The target is a lactonase of the 7-bladed beta-propeller family from Mycobacterium kansasii.

Target sequence: MSVIGGPTHTVTATVAVGTRPYGVAVDPGTHTIYTANSDGHTVSAIDGRTNTVIAAVPVGTKPWKIAVDLGTHGVYVTNYDKDATLWVIDGKTHTVTATVAVGKYPWGVAVDPNTRTVYVTSYLDGTMSVIESR

Starting binder sequence: SSFKNRVFSSTSEDDPISRGLRLLIMFLKIQRSILEEAEENGEDSEEVEEIFFEISEKAEIIFSQLIALYEEEQSQ

In silico complex, binder last:
Amino acid sequence: MSVIGGPTHTVTATVAVGTRPYGVAVDPGTHTIYTANSDGHTVSAIDGRTNTVIAAVPVGTKPWKIAVDLGTHGVYVTNYDKDATLWVIDGKTHTVTATVAVGKYPWGVAVDPNTRTVYVTSYLDGTMSVIESR
Amino acid sequence: SSFKNRVFSSTSEDDPISRGLRLLIMFLKIQRSILEEAEENGEDSEEVEEIFFEISEKAEIIFSQLIALYEEEQSQ
């Protein structure tokens, strides 16, 4: 086993339904692929040019969906759990910079490309959170 | 603070955002139920995958429409 726990040497299972990956987002501007990892509670940043893992960023339990702000390169991650948080990763440093309270069982996350506003849907609470960075 | 958070609820009064959110939440609950049942039974079939992603596509359309509606209201 070659896994030592370092980000560049870890191969982790992407969240998928059947054979089709689900928790994946791409930032073409930085050539980075972000994957939510089912058993590691991490988001991997993958260099899309070399297909190598750049980082494995610890996030909350059972990361689920990822959205990327293509202008700021901020990365937003929801978790498939009662822990009702949105995790914010700096796409340049690959570090968690914030957590934001949302509703329970977040499902979807999206970033409006014009306003940079982040939207999170949470199916247990039946809410949509509208999150603006100031 | 770094972030300002507003919350819209599917149980609010009958306005377009609340109605669309109720529909979206219905799809999300169905999708999660399908996934949870498949995981409990150890199923990994093409049928489960196909249904999940069909619902996901519909949910994404509704989500985009809600975002567009909210953004339009903010610009008015």

Every structure here is predicted, and every binding outcome is inferred from those predictions rather than measured.

## Trial 1

Is p.Ser2His, in the binder's strand, expected to increase affinity for the target?

Result: Yes, an increase is expected. His2 keeps the serine's backbone hydrogen bond with target Arg134 and also packs against that residue. The larger side chain probably helps by covering more surface at the end of the paired strands. This variant becomes the running best.

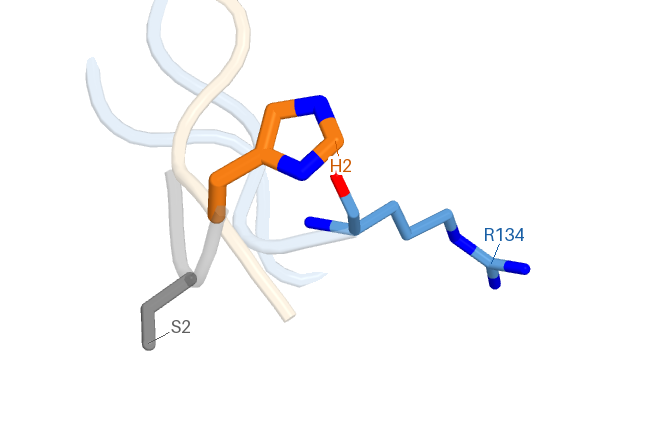
p.Ser2His beside target Arg134, with the old side chain gray, the new one orange and target residues blue. These views use one predicted model apiece and draw its polar contacts as dashes; the discussion ignores those that don't recur across predictions.

## Trial 2

p.Phe63His, in the binder's second helix: keep or toss, binding-wise?

Result: Toss; predicted binding worsens sharply. Phe63 lies against target Gly108, Val109, Ala110, Tyr119 and Thr121. Histidine retains Gly108 and hydrogen-bonds to Thr121 but loses the rest. A smaller, polar ring seems a poor match for this largely nonpolar patch, even with a hydrogen bond in exchange.

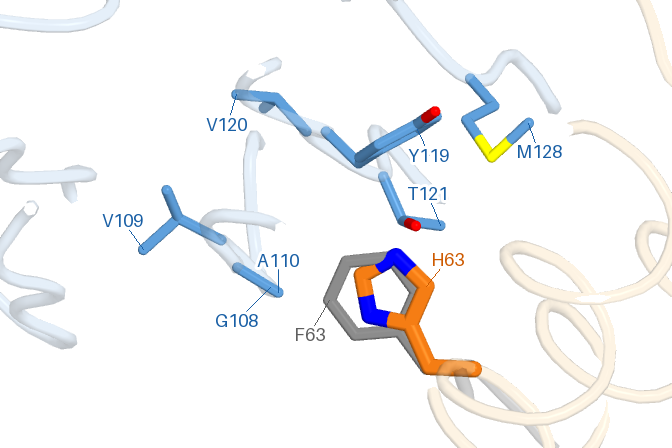
p.Phe63His with target Gly108, Val109, Ala110, Tyr119 and Thr121.

## Trial 3

How do p.Asn5His and p.Phe8Leu in the strand, with p.Glu60Gln in the second helix, look for binding?

Result: Poor; predicted binding deteriorates. His5 keeps the hydrogen bond to the backbone of target Ala101 and adds contacts with Val102, Ser129 and Ile131. Leu8 preserves the phenylalanine's contacts. Neutral Gln60, however, loses the salt bridge to target Lys65 and only grazes Trp107. That is a plausible cause, though it is not tested alone.

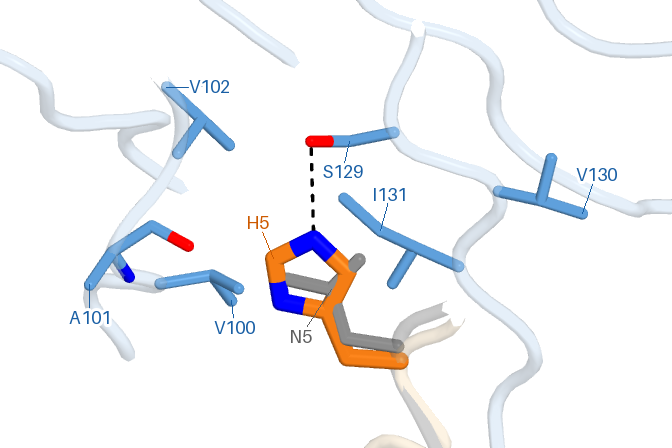
p.Asn5His with target Ala101, Val102, Ser129 and Ile131.

## Trial 4

Is the variant with p.Lys4Val, p.Arg6Met, p.Leu21Asn and p.Glu49Pro a predicted gain or loss for binding?

Result: Seemingly a large loss, and the binder cannot be placed reliably. In the running best, Lys4 and Arg6 pair through their backbones with target Glu132 and Val130, Leu21 in the first helix rests on Thr127 and Met128, and Glu49 hydrogen-bonds to the Thr19–Arg20 loop. Asparagine makes a nonpolar contact polar, and proline can disrupt a helix, but the cause remains unresolved.

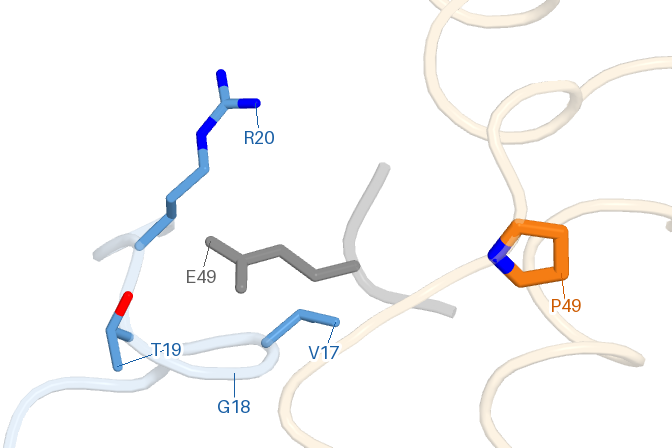
p.Glu49Pro, laid onto the earlier design's pose, with target Val17 to Arg20.

## Trial 5

Is p.Phe52Met, in the second helix, expected to increase affinity?

Result: No; a decrease is expected. Phe52 sits against target Val17 and Tyr22, whereas Met52 finds no lasting contact, and the binder's neighboring Phe53 loses target Arg20. A broad, rigid ring apparently fills this spot better than a flexible chain.

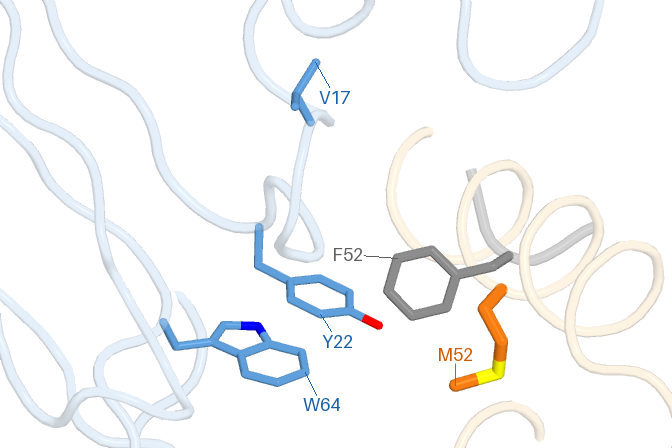
p.Phe52Met with target Val17, Tyr22 and Trp64.

## Trial 6

p.Lys4His and p.Asn5Leu in the strand, with p.Leu21Thr and p.Arg32Ile in the first helix: keep or toss?

Result: Toss; predicted binding falls steeply. His4 adds a hydrogen bond to target Arg134, and Ile32 adds packing on Trp107. Leu5 trades the Ala101 hydrogen bond for contact with Ser129 and Ile131, while Thr21 no longer reaches Met128. Both polar replacements of Leu21 accompany large losses, hinting that it should stay nonpolar, though neither is isolated.

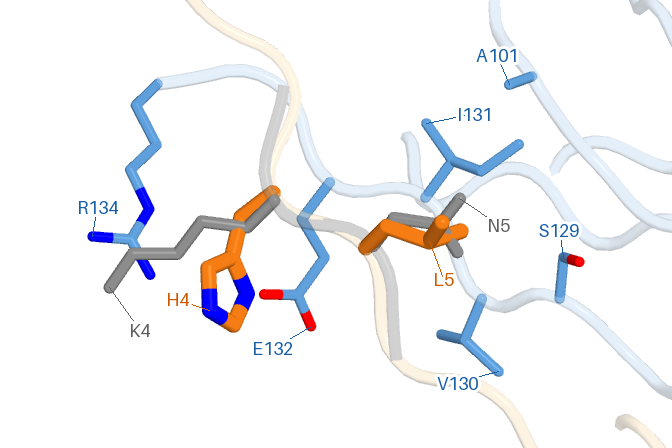
p.Lys4His and p.Asn5Leu with target Ala101, Ser129, Ile131, Glu132 and Arg134.

## Trial 7

How do p.Lys4Arg and p.Phe8Ile in the strand, with p.Asp44Met in the loop between the helices, look for binding?

Result: Promising: predicted binding improves. Arg4 adds a salt bridge to target Glu132, although it also approaches the like-charged Arg134. Ile8 keeps the backbone bond to Met128 and the packing on Val130, and its branched side chain suits a strand. Met44 reaches target Val17, where aspartate had no stable contact. Any of these may contribute, and all are carried into the new running best.

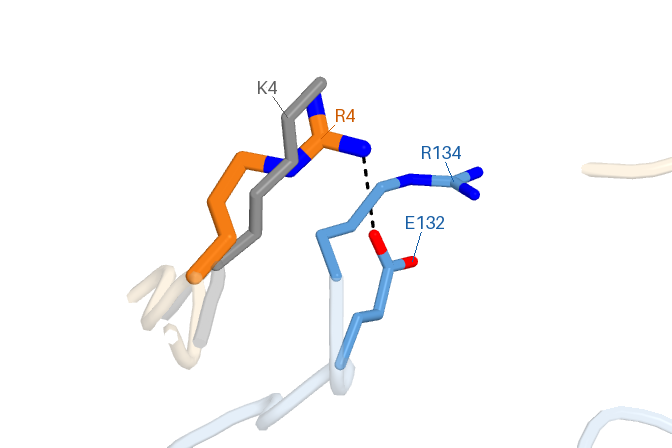
p.Lys4Arg with target Glu132 and Arg134.

## Trial 8

Is p.Ser10Gln, in the loop after the strand, a predicted gain or loss?

Result: Seemingly neither; a wash. Gln10 still touches target Gly126 and hydrogen-bonds to its backbone, but the backbone-to-backbone bond disappears, as does the contact of binder Leu21 with Met128. The loop appears tolerant, and the running best stands.

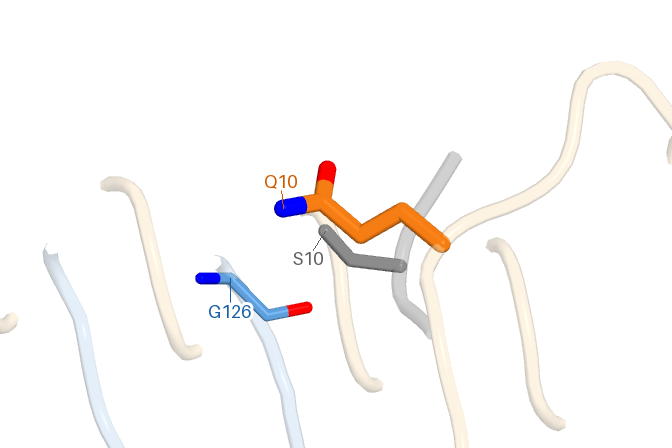
p.Ser10Gln beside target Gly126.

## Trial 9

Are p.Phe3Tyr, p.Asn5Leu, p.Ile25Leu and p.Glu43Ile together expected to increase affinity?

Result: No; little change is expected, so none is retained. Tyr3 covers the same target patch as phenylalanine, including Val100 and Ile131. Leu5 gives up Ala101 and Ile131 for Ser129, Leu25 in the first helix loses Tyr123, and loop position 43 stays off the target. The Ala101 hydrogen bond therefore looks dispensable.

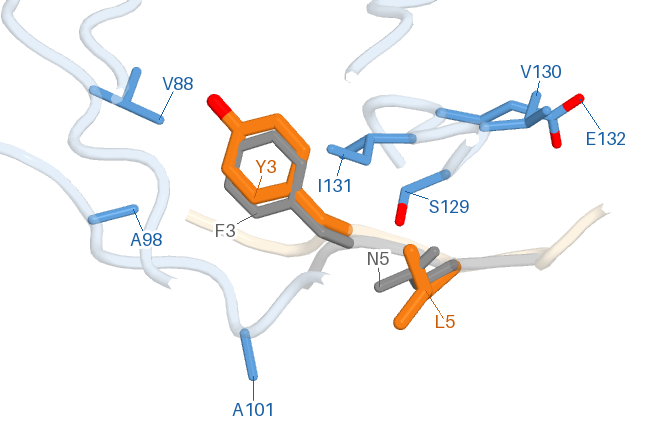
p.Phe3Tyr and p.Asn5Leu with target Val88, Ala98, Ala101, Ser129 and Ile131.

## Trial 10

p.Leu35Val and p.Glu39Gln in the first helix, with p.Tyr70Met in the second: keep or toss?

Result: Toss; predicted binding is much worse. Leu35 nestles among target Val17, Trp64, Tyr80 and Trp107, and the shorter valine loses them all. Position 39 loses only a glancing contact with Tyr80. Met70 keeps Tyr119 but exchanges Val130 for Met128. Vacating the aromatic cluster is a likely cause, though the other mutations may share the blame.

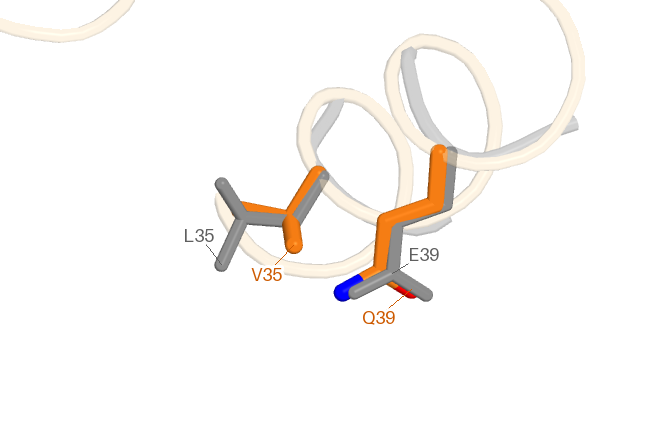
p.Leu35Val and p.Glu39Gln, with the old binder laid onto the new pose and no target residue near enough to draw.

## Trial 11

How do p.Leu35Phe, p.Glu39Asp, p.Glu49Asp and p.Phe53Arg, spread over both helices, look for binding?

Result: Very poor; predicted binding deteriorates greatly. Phe35 keeps target Trp64 and Tyr80 and gains Arg20, but loses Val17 and Trp107. Asp39, Asp49 and Arg53 make no lasting contacts, so the hydrogen bonds to Thr19 go, along with the ring that covered Val17, Arg20 and Tyr22. Arginine may also be repelled by target Arg20. Binder Met44 and Phe52 lose Val17 too, suggesting this whole edge loosens.

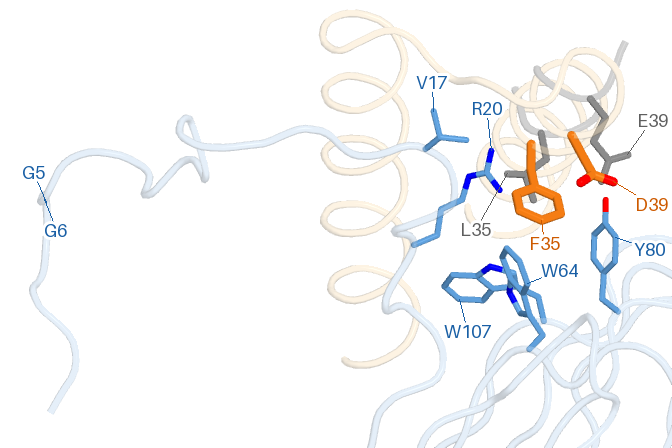
p.Leu35Phe and p.Glu39Asp with target Val17, Arg20, Trp64, Tyr80 and Trp107.

## Trial 12

Is the variant with p.Arg32Gln, p.Glu49Arg, p.Ile67Val and p.Glu71Lys a predicted gain or loss?

Result: Seemingly neither, and the running best stays. Gln32 keeps a hydrogen bond to target Tyr80 but loses the one to Tyr123, and Val67 still touches Tyr119. Arg49 gives up the loop around Thr19. Lys71 turns a like-charge pairing with target Asp112 into a salt bridge, while losing hydrogen bonds to Thr115 and Tyr119. Gains and losses may cancel, or Glu49 may matter less than its contacts suggest.

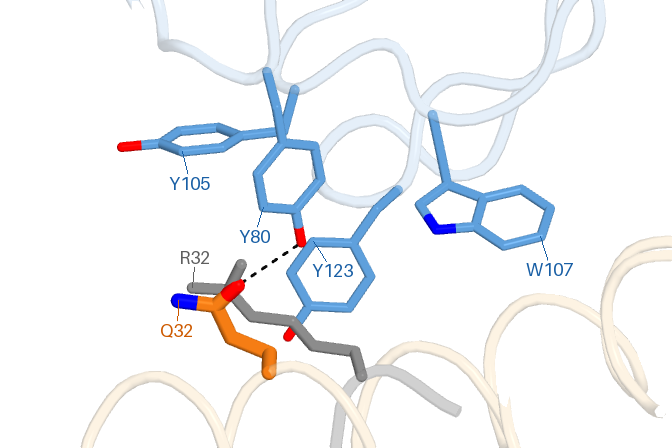
p.Arg32Gln with target Tyr80, Tyr105, Trp107 and Tyr123.

## Trial 13

Are p.Asn5Gln, p.Val7Phe, p.Lys29Phe and p.Met44His together expected to increase affinity?

Result: No; a decrease is expected. Gln5 and Phe29 preserve the earlier contacts. In the strand, Phe7 shifts from target Thr127 to Val102 and Ser129. His44 touches Gly18 instead of Val17, and binder Glu49 loses some of its hold on that loop. Losing nonpolar cover on Val17 may matter, as may the bulk at position 7.

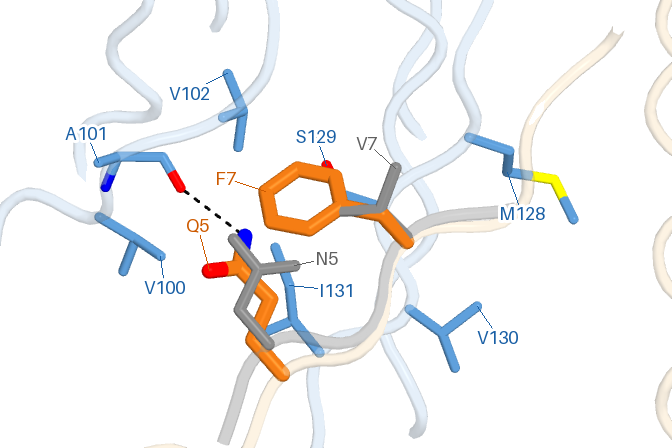
p.Asn5Gln and p.Val7Phe with target Ala101, Val102, Ser129 and Ile131.

## Trial 14

p.Asn5Ile and p.Val7Thr in the strand, with p.Ile25Met and p.Ser56Asp in the helices: keep or toss?

Result: Keep; predicted binding improves. Ile5 drops the Ala101 hydrogen bond and packs against nonpolar target Val100 and Ile131. Thr7 stays on Thr127, and the longer Met25 adds Ser122 to Tyr123 and Gly126. Where serine only brushed target Tyr22, Asp56 hydrogen-bonds to it and forms a salt bridge with Lys65. Better packing and charge pairing are both plausible reasons. The whole set enters the running best.

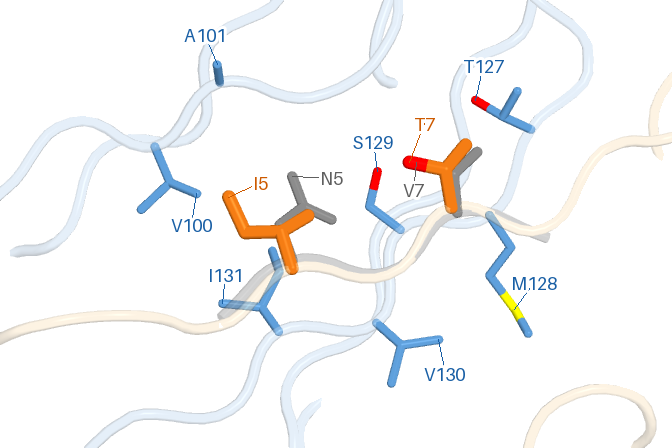
p.Asn5Ile and p.Val7Thr with target Val100, Ala101, Thr127 and Ile131.

## Trial 15

How do p.Ser10Glu, p.Leu23Lys and p.Arg32His look for binding?

Result: Unremarkable, with predicted binding about the same, so none is kept. Glu10 retains the backbone pairing with target Gly126 but loses serine's side-chain hydrogen bond. Position 23, in the first helix, stays clear of the target. His32 keeps Tyr105 and Tyr123 and adds a hydrogen bond to Tyr80.

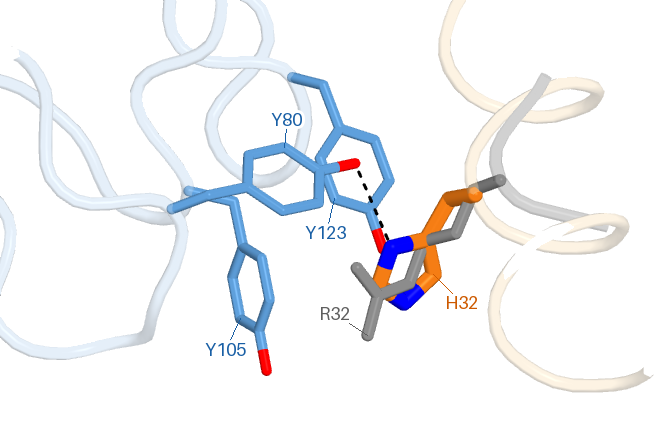
p.Arg32His with target Tyr80, Tyr105 and Tyr123.

## Trial 16

Is p.Arg32His alone a predicted gain or loss?

Result: Seemingly a wash, and it is set aside. Histidine again adds packing and a hydrogen bond to target Tyr80. Either side chain can lie against tyrosine rings, which may make them interchangeable; extra contacts need not raise predicted affinity.

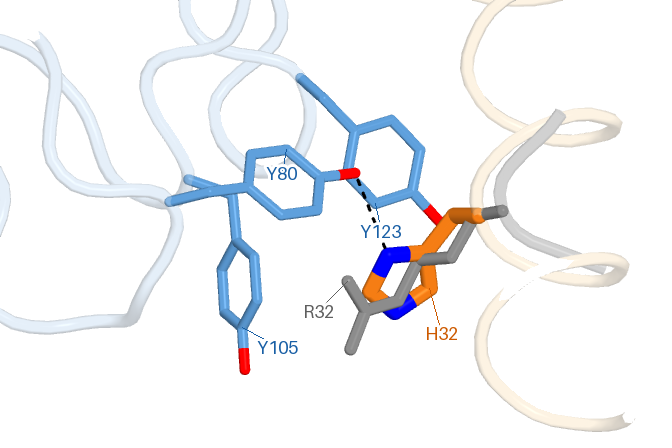
p.Arg32His among target Tyr80, Tyr105 and Tyr123.

## Trial 17

Is p.Ser10Glu alone expected to increase affinity?

Result: No; no real change is expected, and serine stays. Glu10 keeps the backbone bond and packing with target Gly126. As with glutamine, the identity of this loop side chain seems to matter little.

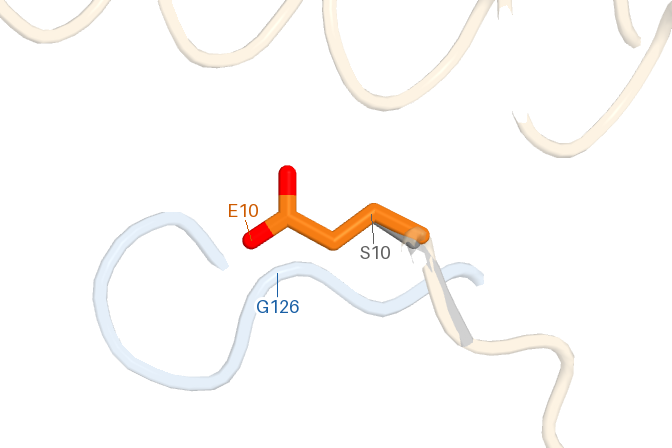
p.Ser10Glu beside target Gly126.

## Trial 18

p.Leu23Lys alone: keep or toss?

Result: Either, since predicted binding is essentially unaffected; the running best keeps leucine. Neither side chain holds a contact with the target, which probably explains the tolerance for charge. Small losses elsewhere, including binder Leu21 on target Met128, have no evident cost.

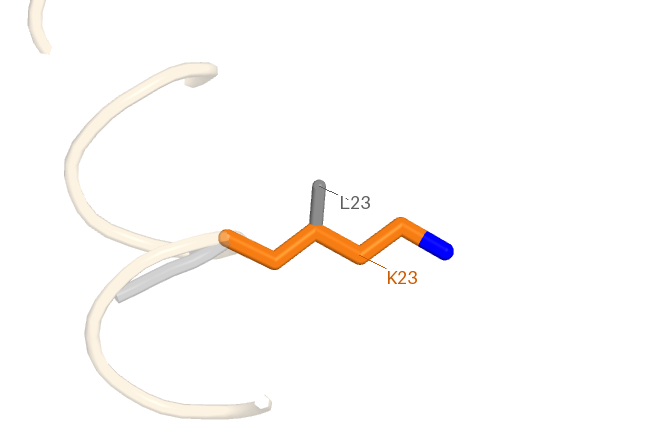
p.Leu23Lys, with no target residue near enough to draw.

## Trial 19

How do p.Phe3Tyr, p.Arg32His and p.Ser64Ala look for binding?

Result: Unremarkable; predicted binding hardly moves, and the running best is unchanged. Tyr3 matches phenylalanine on target Ala98, Val100, Ile131 and Ser133, so its hydroxyl appears to add nothing. His32 again reaches Tyr80, and binder position 64, in the second helix, remains off the target.

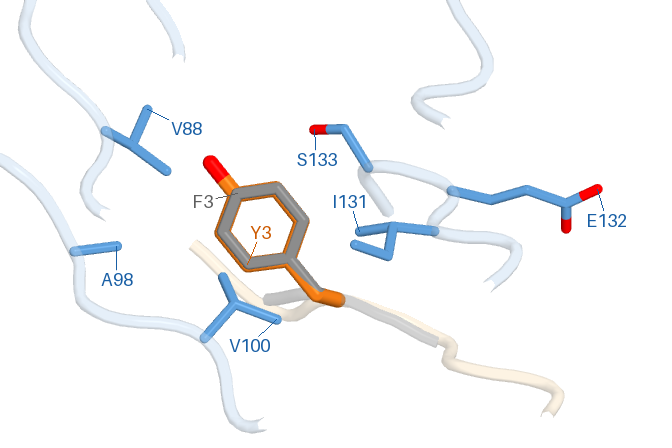
p.Phe3Tyr with target Ala98, Val100, Ile131 and Ser133.

## The best design

The best design comes from trial 14 and carries p.Ser2His, p.Lys4Arg, p.Asn5Ile, p.Val7Thr, p.Phe8Ile, p.Ile25Met, p.Asp44Met and p.Ser56Asp. It is predicted to bind far better than the starting binder, with a confidently modelled interface.

Final binder sequence: SHFRIRTISSTSEDDPISRGLRLLMMFLKIQRSILEEAEENGEMSEEVEEIFFEIDEKAEIIFSQLIALYEEEQSQ

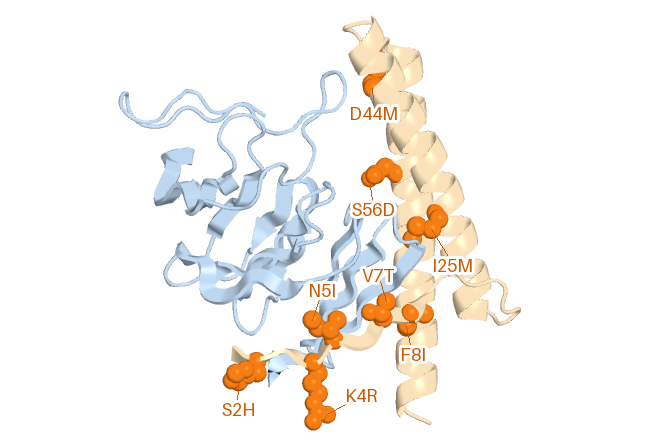
The final complex, with the target pale blue, the binder pale orange and side chains that differ from the start as orange spheres.

## What this target wants

The predictions favor a binder strand whose residues 2, 4, 6 and 8 pair through their backbones with target Arg134, Glu132, Val130 and Met128. Histidine is favored over serine at position 2, and either phenylalanine or tyrosine suits position 3.

On the helices, the clearest preferences are for Phe63 over target Gly108 to Ala110 and Tyr119, and Phe52 against Val17 and Tyr22. Combined mutations give weaker support to Leu21, Leu35 and Phe53 for nonpolar packing, and to acidic residues at 56 and 60 facing target Lys65. Arg4, Ile5, Met25 and Met44 add charge pairing or packing, but are favored only as parts of their groups.

Binder positions 10, 23 and 32 tolerate the replacements tested singly. The predictions disfavor histidine at 63 and methionine at 52 and, less certainly, polar residues at 21, a smaller or bulkier residue at 35, proline at 49, arginine at 53 and loss of the charge at 60.